The target is the nucleoid-associated protein SBA7_120042 from Acidobacteriota.

Target sequence: MGGLNLQELMSQAKKQYEVLQKKMEQIVVEGSSGGGSVVVKMDGRKQVLSVKIEPEAVKGGDVEMLQDLVAAAINGAGRRVDEAMQSSVGGMLGGMGLPGM

Starting nanobody, numbered sequentially along the chain: QVQLVESVGGLVQPGDSLRLSCAASGPTRRYIIWAWFRQVPGKEREFVSHILFYGKTDYADSVEGRFTISRDSAKRTVYLQMNTLAPEDTAAYYCAAGQPDDEDPRLLEGYDSWGQGTLVTVSS

Co-folded model of the target and the binder:
């Protein structure tokens, strides 16, 4: 007789989504470029948490080089998130109970 | 394409000094890092030193205090001053340059332009 209705399914999906989001926020990685000239911290949702730039790297005034270094550090951090999420999310997907396709 | 050319090395005695240079020619590229590596026959190429575009330097433990890397951007030239040379420093020395990326600058993969190498022999 009882069964999940659409509202309960949506509520349960929302709760599981929120748990996943919180777990992803706990994954924090660093990407760097230019030998540490730029360091980016990023979480598992790929939100950039901080960008650190060595002050001496800025003083040369080469804006295009600095932009390339920032992009490289962000992309590097993103790759490290993907690696961390592979090992972590694989376990979570098996345990979440979401309806499969 | 950019070409890197090392100066002629040499045969020296233990305790001597030698200065290598590496000049870039061809199209200007936006390198952010320049380095020296060395290779003893039968071994893998190993990191010696690097210098970043704003002047920060790094050295392998085996050469720190004895070797100094420097750069003259106007001449597009990188230098390696090698002091207090020992027989263990005998190797082919390669200069290298790299563009902005996320590779570890102590690793070969951080560099996309390489010189052909120059031999330094320290007599035993």
């Amino acid at each position: 007789m009882g069964g999940l209705n659409l509202q309960e399914l949506m509520s349960q999906a929302k709760k599981q989504y929120e748990v996943l989001q919180k777990k992803m926020e706990q994954i924090v990685v660093e990407g760097s470029s230019g030998g540490g000239s730029v360091v980016v911290k990023m979480d598992g949702r790929k939100q950039v948490l901080s960008v650190k730039i060595e002050p001496e790297a800025v003083k040369g005034g080469d804006v295009e080089m600095l932009q390339d270094l920032v992009a490289a550090a962000i992309n590097g951090a993103g790759r490290r998130v993907d690696e961390a999420m592979q090992s972590s999310v694989g376990g979570m997907l098996g345990g979440m109970g979401l309806p499969g396709m | 394409q950019v070409q890197l050319v090392e100066s002629v090395g040499g045969l020296v005695q233990p305790g001597d000094s030698l200065r290598l240079s590496c000049a870039a020619s061809g199209p200007t590229r936006r390198y952010i890092i320049w380095a020296w590596f060395r290779q003893v026959p039968g071994k893998e190429r190993e990191f010696v030193s690097h210098i970043l575009f704003y002047g920060k330097t790094d050295y392998a433990d085996s050469v720190e205090g004895r070797f100094t890397i420097s750069r003259d951007s106007a001449k597009r030239t990188v230098y390696l001053q090698m002091n207090t040379l020992a027989p263990e420093d005998t190797a082919a020395y390669y200069c290298a340059a790299g563009q902005p990326d996320d590779e570890d600058p102590r690793l070969l993969e951080g560099y996309d332009s390489w010189g052909q190498g120059t031999l330094v022999t320290v007599s035993s």

All structures and effects described here are model predictions, and none has been checked by experiment.

Within the binder, the first mutation, Y54R, sharply decreases predicted affinity for the target. In CDR2, Y54 hydrogen-bonds to the target's S37 and rests against E56 and A57. With arginine, no reliable binding mode emerges. A positive charge looks attractive beside E56, but a flexible arginine probably cannot replace the flat packing surface of the ring. The starting design remains the baseline.

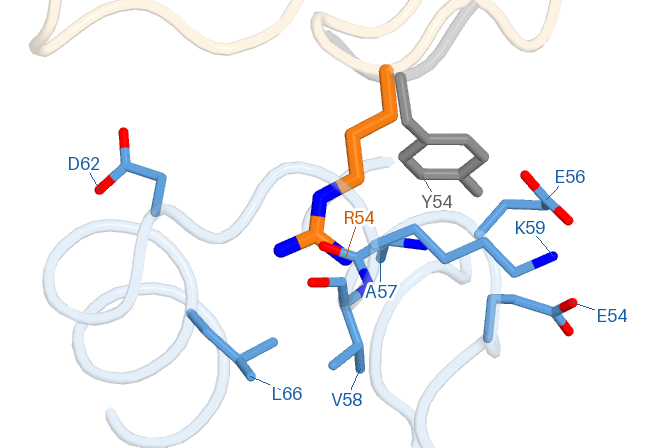
Y54R laid onto the earlier design's pose near target E54, E56 and A57, with the old side chain gray, the new one orange and target residues blue. Each close-up shows one of several predicted models, with close polar atoms joined by dashes; the discussion ignores those that don't recur across predictions.

Predicted affinity following D101N, with the baseline as reference, increases. In CDR3, D101 only grazes the target's S32, S33, G34 and A72, whereas N101 makes a backbone-to-backbone hydrogen bond with G34. Since the side chain does not make this bond, removing its charge may simply let the loop settle closer. In CDR1, R29 gains a salt bridge to target E64, while R30 loses its hydrogen bond to that residue's backbone. D101N joins the baseline.

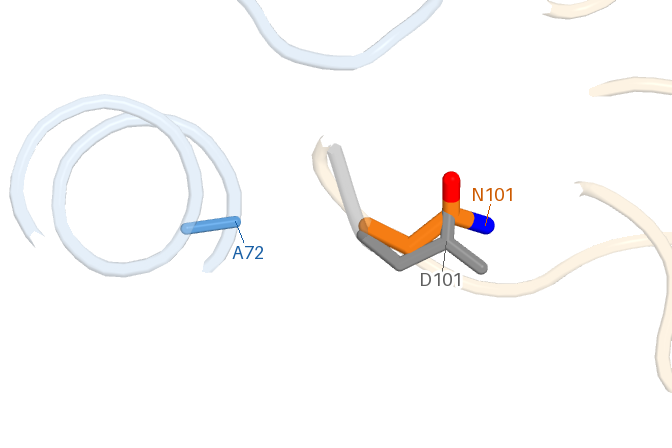
D101N beside target A72.

The L52P variant's predicted affinity falls steeply. L52 in CDR2 lies against the target's G34, and the proline variant cannot be placed on the target with confidence. Proline both shortens the side chain and constrains the backbone, which could disturb the neighbouring F53 and Y54 as well. Leucine stays.

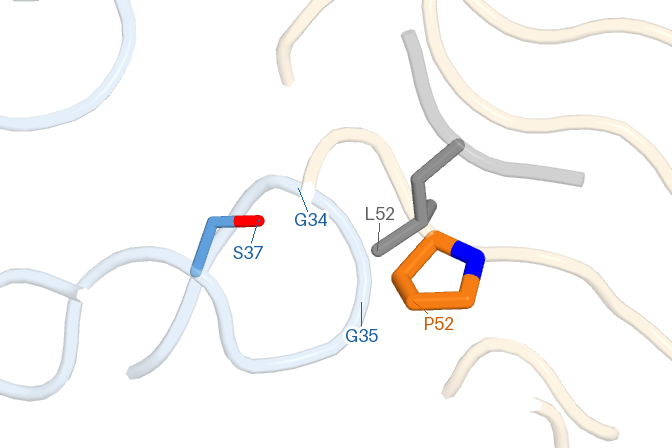
L52P near target G34, G35 and S37.

The next step, R29S, brings essentially no change from the baseline in predicted binding. R29 forms salt bridges with the target's D62 and E64, while serine only brushes D62 and M65. Exposed ion pairs compete with water and often contribute little overall, which may be why these are dispensable. The baseline keeps R29.

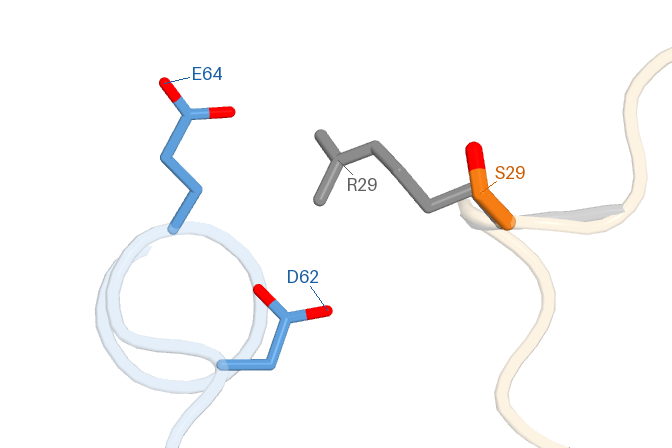
R29S near target D62 and E64.

Within the binder, Y31E/D102N leaves predicted affinity about where it was. Y31 in CDR1 has only a glancing contact with target M65, and glutamate has no lasting contact. In CDR3, D102 gives up packing on target G76 and salt bridges to R79 and R80, while N102 bonds backbone to backbone with G34 and G35.

The binder's P100 and I33 also engage G34, although L52 leaves it, and R30 settles on M65 as R29 loses E64. Gains and losses may cancel, but the mutations cannot be judged separately. Neither is kept.

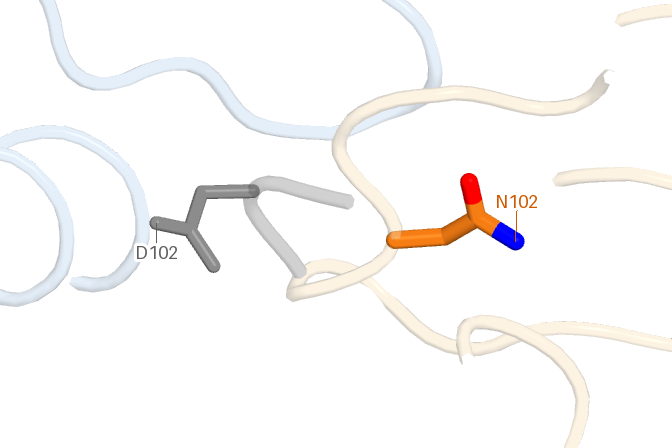
D102N, with the old binder laid onto the new pose and no target residue close enough to be drawn.

Predicted affinity following Y54D drops far below the baseline. The tyrosine packs against target E56 and A57, and the aspartate variant has no dependable pose. Aspartate could be repelled by E56, but since arginine also fares badly, loss of the ring is the simpler explanation. Y54 is retained.

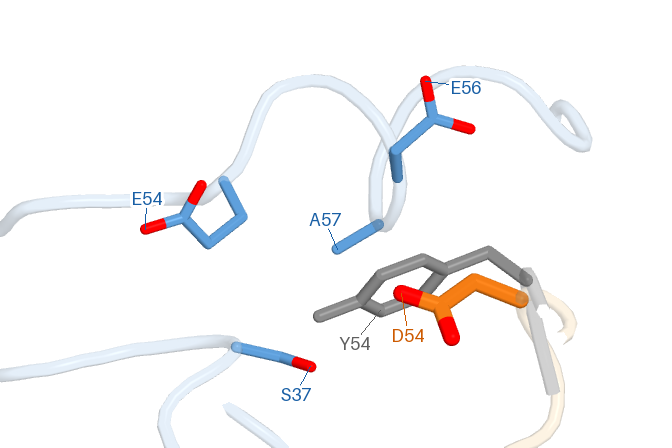
Y54D near target S37, E54, E56 and A57.

The P100K variant's predicted affinity decreases greatly. P100 in CDR3 sits against D68 and L69 on a target helix, and with lysine no convincing complex forms. Lysine could in principle pair with D68, but proline's compact ring probably fits this surface better and helps hold the loop in shape. The mutation is dropped.

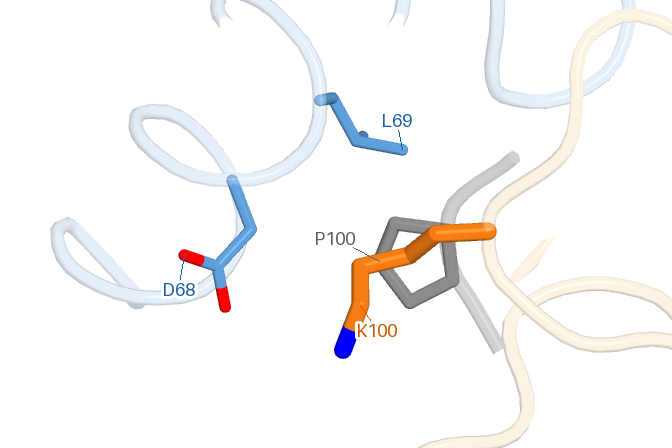
P100K beside target D68 and L69.

The I32A step is a predicted improvement on the baseline. This CDR1 position packs against target M65 both before and after, so a methyl group is enough to maintain the contact. Nearby, the binder's R30 now lies against E64 and M65 and takes over the E64 salt bridge from R29. The smaller residue may relieve crowding and let the loop sit more comfortably. I32A is carried forward alongside D101N.

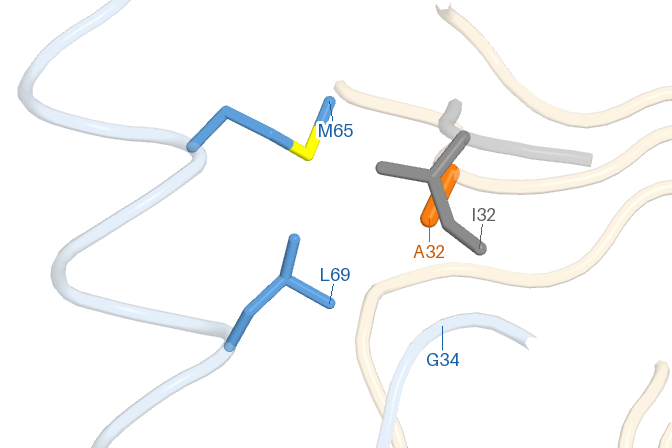
I32A near target G34, M65 and L69.

Within the binder, Y54D/N101S strongly decreases predicted affinity. In the baseline, Y54 covers target E56 and A57, and N101 has its backbone bond to G34. The double mutant yields no trustworthy pose. Y54D alone has already had this effect on an earlier baseline, so we learn little about serine at 101. Both are discarded.

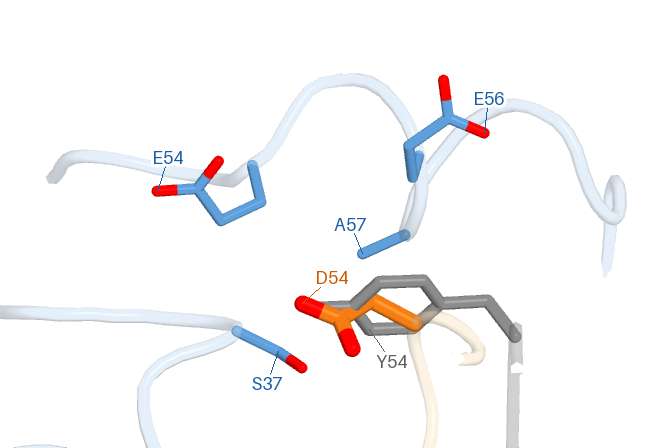
Y54D, from the double mutant, near target S37, E54, E56 and A57.

Predicted affinity following Y54N/P100A is much lower than the baseline's. Asparagine at 54 still reaches target E56 but no longer A57. Alanine at 100 holds on to D68 and L69 but loses proline's contact with M65, and the binder's L52 comes away from G35, its partner in this baseline. Thinner packing is a plausible cause, though the blame cannot be divided between the mutations. The baseline stands.

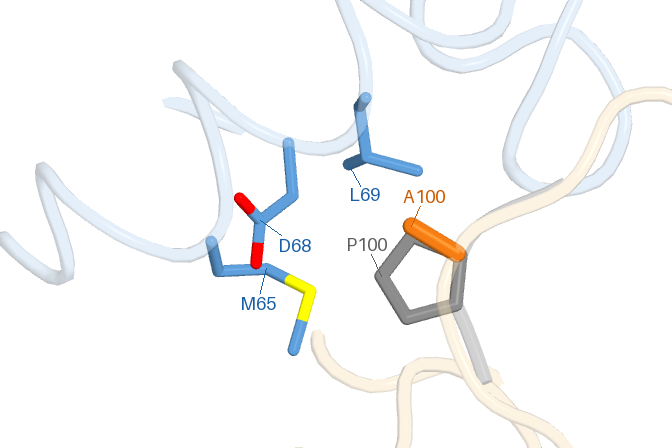
P100A near target M65, D68 and L69.

The G98A/R106Y variant's predicted affinity increases. Neither CDR3 position makes a stable contact with the target, before or after. Elsewhere, the binder's I33 comes to rest on target G34, while R30 lets go of E64 and M65. These contacts do not readily explain the gain, which may come from the shape or stiffness of the loop. Both mutations enter the baseline.

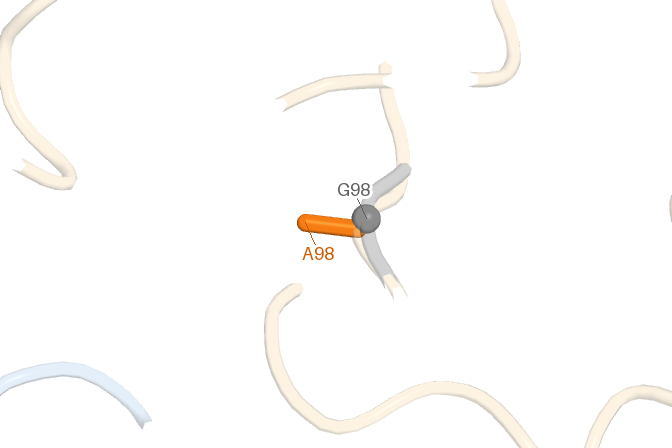
G98A, with no target residue close enough to be drawn.

The reversal Y106R gives no appreciable change from the baseline in predicted binding. Neither residue at 106 engages the target, although the binder's L52 loses its contact with G35. Because this variant retains A98, it suggests that G98A supplies most of the preceding gain, perhaps because alanine restricts the backbone more than glycine does. The baseline keeps Y106.

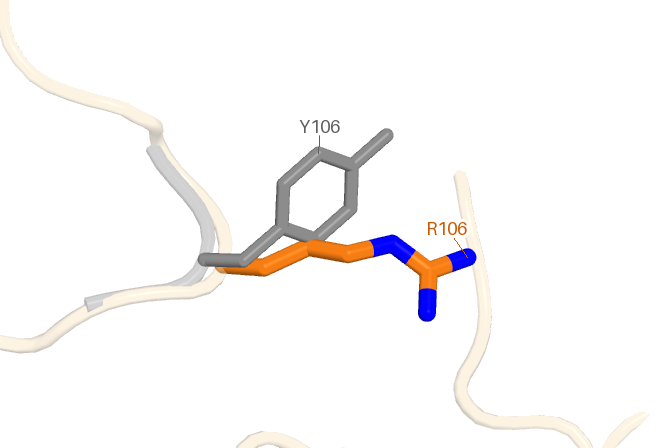
Y106R, with no target residue near enough to be shown.

Within the binder, L52N/P100G causes a large decrease in predicted affinity. N52 trades leucine's packing on target G35 for hydrogen bonds to S37 and the G34 backbone. G100 loses proline's seat on M65, D68 and L69 and only skims S33, G34, L69 and A72. The binder's A32, I33 and D102 also lose their packing.

New salt bridges link binder R30 to D62 and E64, and binder E103 to R79. The added polar contacts apparently do not make up for the lost close fit, and the pair is set aside.

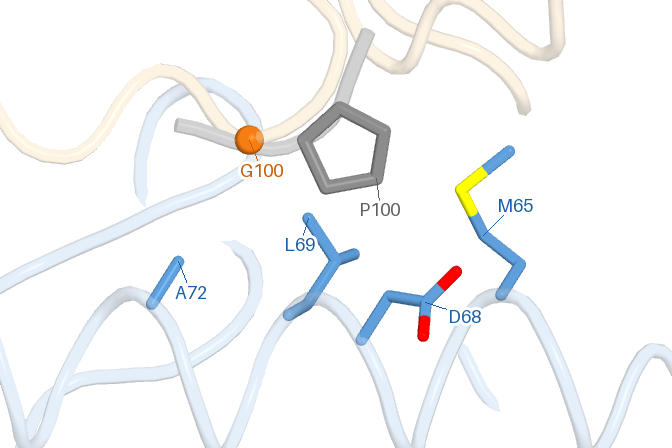
P100G near target M65, D68, L69 and A72.

Predicted affinity following R30L/D102Y falls well below the baseline. Position 30 is only loosely in touch with target M65 as either residue. Y102 exchanges aspartate's contacts with G76, R79 and R80 for backbone bonds to G34 and G35. The binder's P100 also bonds to G34, and its E103 reaches S32 and R80.

D102N makes a similar exchange without a net penalty in its double mutant, so the lost salt bridges are not a sufficient explanation. Tyrosine's bulk or the leucine at 30 could be responsible. Neither is adopted.

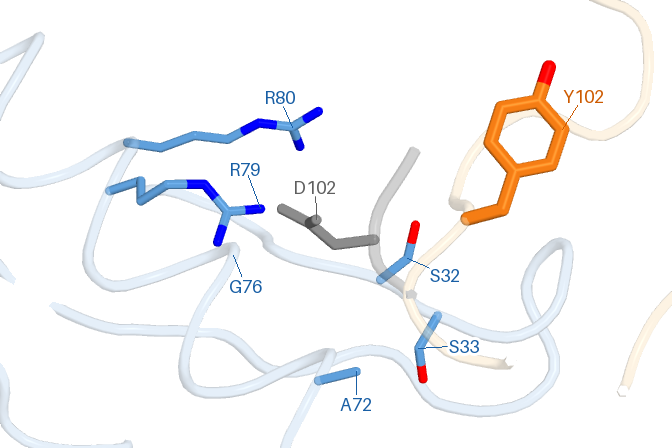
D102Y near target S32, S33, A72, G76, R79 and R80.

The I33D variant's predicted affinity decreases sharply. I33 in CDR1 lies against target G34, whereas aspartate makes no persistent contact. The binder's L52 also leaves G35, although Y54 gains packing on S37. The target's glycine loop offers no positive charge to pair with a carboxylate, so it probably prefers a nonpolar neighbour. Isoleucine stays.

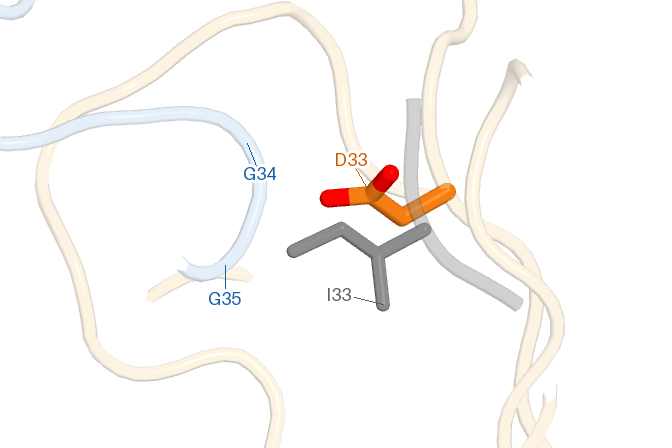
I33D beside target G34 and G35.

The A32W step is a large predicted regression from the baseline. Alanine touches only target M65, while tryptophan spreads across G34, G35, M65 and L69, and the binder's Y54 gains a hydrogen bond to S37. However, I33 loses G34, L52 loses G35 and P100 loses M65. The large ring seems to make its contacts by displacing its neighbours, consistent with alanine outperforming isoleucine here. A32 remains.

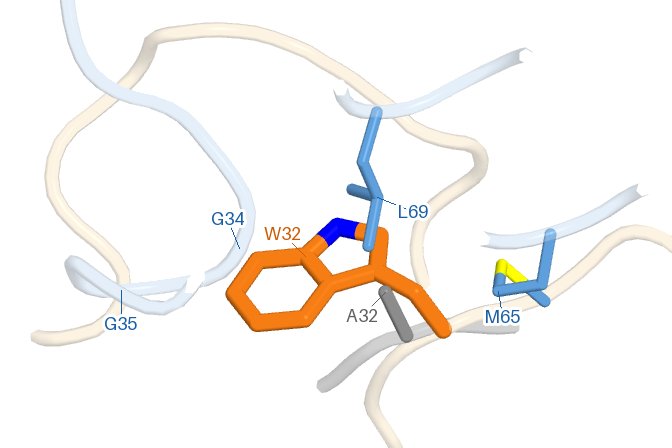
A32W among target G34, G35, M65 and L69.

Within the binder, L52G greatly decreases predicted affinity. Leucine's packing on target G35 gives way to a faint contact with G34, and the surrounding interface shifts. The binder's H50 moves onto G35, F53 leaves A57 and L69 for D62, Y54 bonds to the L66 backbone, and D102 loses its salt bridge to R80. Leucine therefore seems to help position CDR2 as well as covering the target loop, and it is kept.

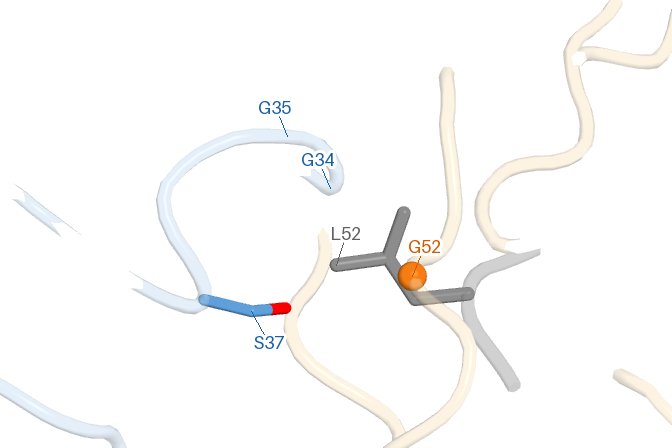
L52G near target G34, G35 and S37.

Predicted affinity following I33P/L52A drops steeply relative to the baseline. Both new residues keep their partners, P33 on target G34 and A52 on G35. The binder's F53 gains packing and a backbone bond with G34, and R30 pairs with E64, while A32 loses M65. The contacts alone hardly account for so large a drop. Reduced nonpolar bulk or backbone strain from proline may contribute, and both mutations are rejected.

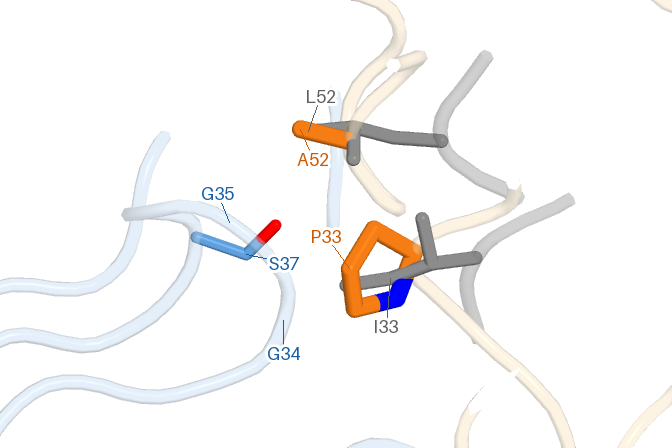
I33P/L52A near target G34, G35 and S37.

The F53I variant's predicted affinity is much reduced. F53 in CDR2 spans the target's A57, M65 and L69, whereas isoleucine reaches only M65. Both side chains are hydrophobic, so the reach and flat shape of the ring probably matter on this patch. Phenylalanine stays.

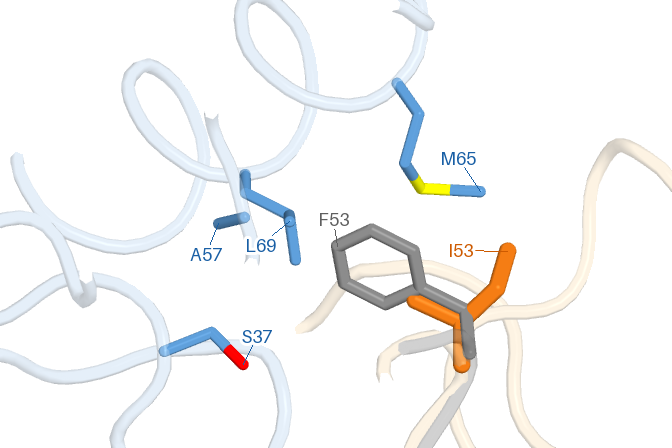
F53I near target S37, A57, M65 and L69.

The best design overall carries I32A/G98A/D101N/R106Y. It is predicted to bind far better than the starting nanobody, with moderate confidence in the modelled interface.

Final sequence: QVQLVESVGGLVQPGDSLRLSCAASGPTRRYAIWAWFRQVPGKEREFVSHILFYGKTDYADSVEGRFTISRDSAKRTVYLQMNTLAPEDTAAYYCAAAQPNDEDPYLLEGYDSWGQGTLVTVSS

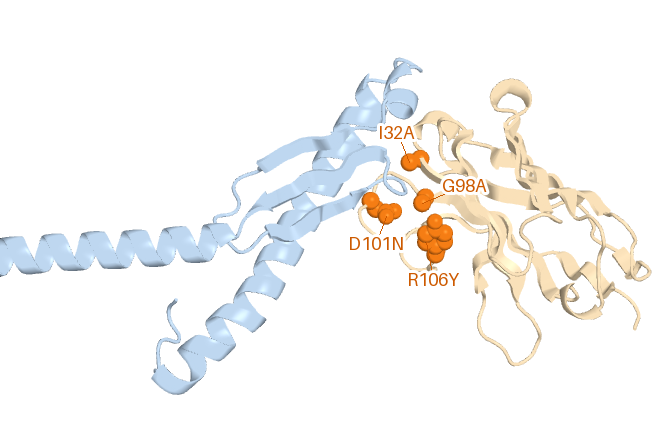
The whole final complex, with the target pale blue, the binder pale orange and side chains that differ from the start as orange spheres.

For this target, the predictions favor close, mostly nonpolar packing on two neighbouring surfaces. On the helical surface, they favor aromatic rings in CDR2, with F53 across target A57, M65 and L69 and Y54 against E56 and A57. Compact residues complete that fit: P100 on M65, D68 and L69, and a small A32 on M65. On the target's glycine loop, they favor aliphatic side chains, with I33 on G34 and L52 on G35, where P105 also rests.

Within CDR3, the predictions prefer neutral asparagine to aspartate at 101, and probably alanine to glycine at 98, while 106 accepts either arginine or tyrosine. Salt bridges appear secondary. The binder's R29 pairs with target D62 but can be replaced by serine, and D102 pairs with R79 and R80 but gives way to asparagine in one double mutant at no net predicted cost. The changes to avoid are charges at binder positions 33, 54 and 100, bulk at 32, glycine or proline at 52, and loss of either CDR2 ring, even when the substitution seems to offer new contacts.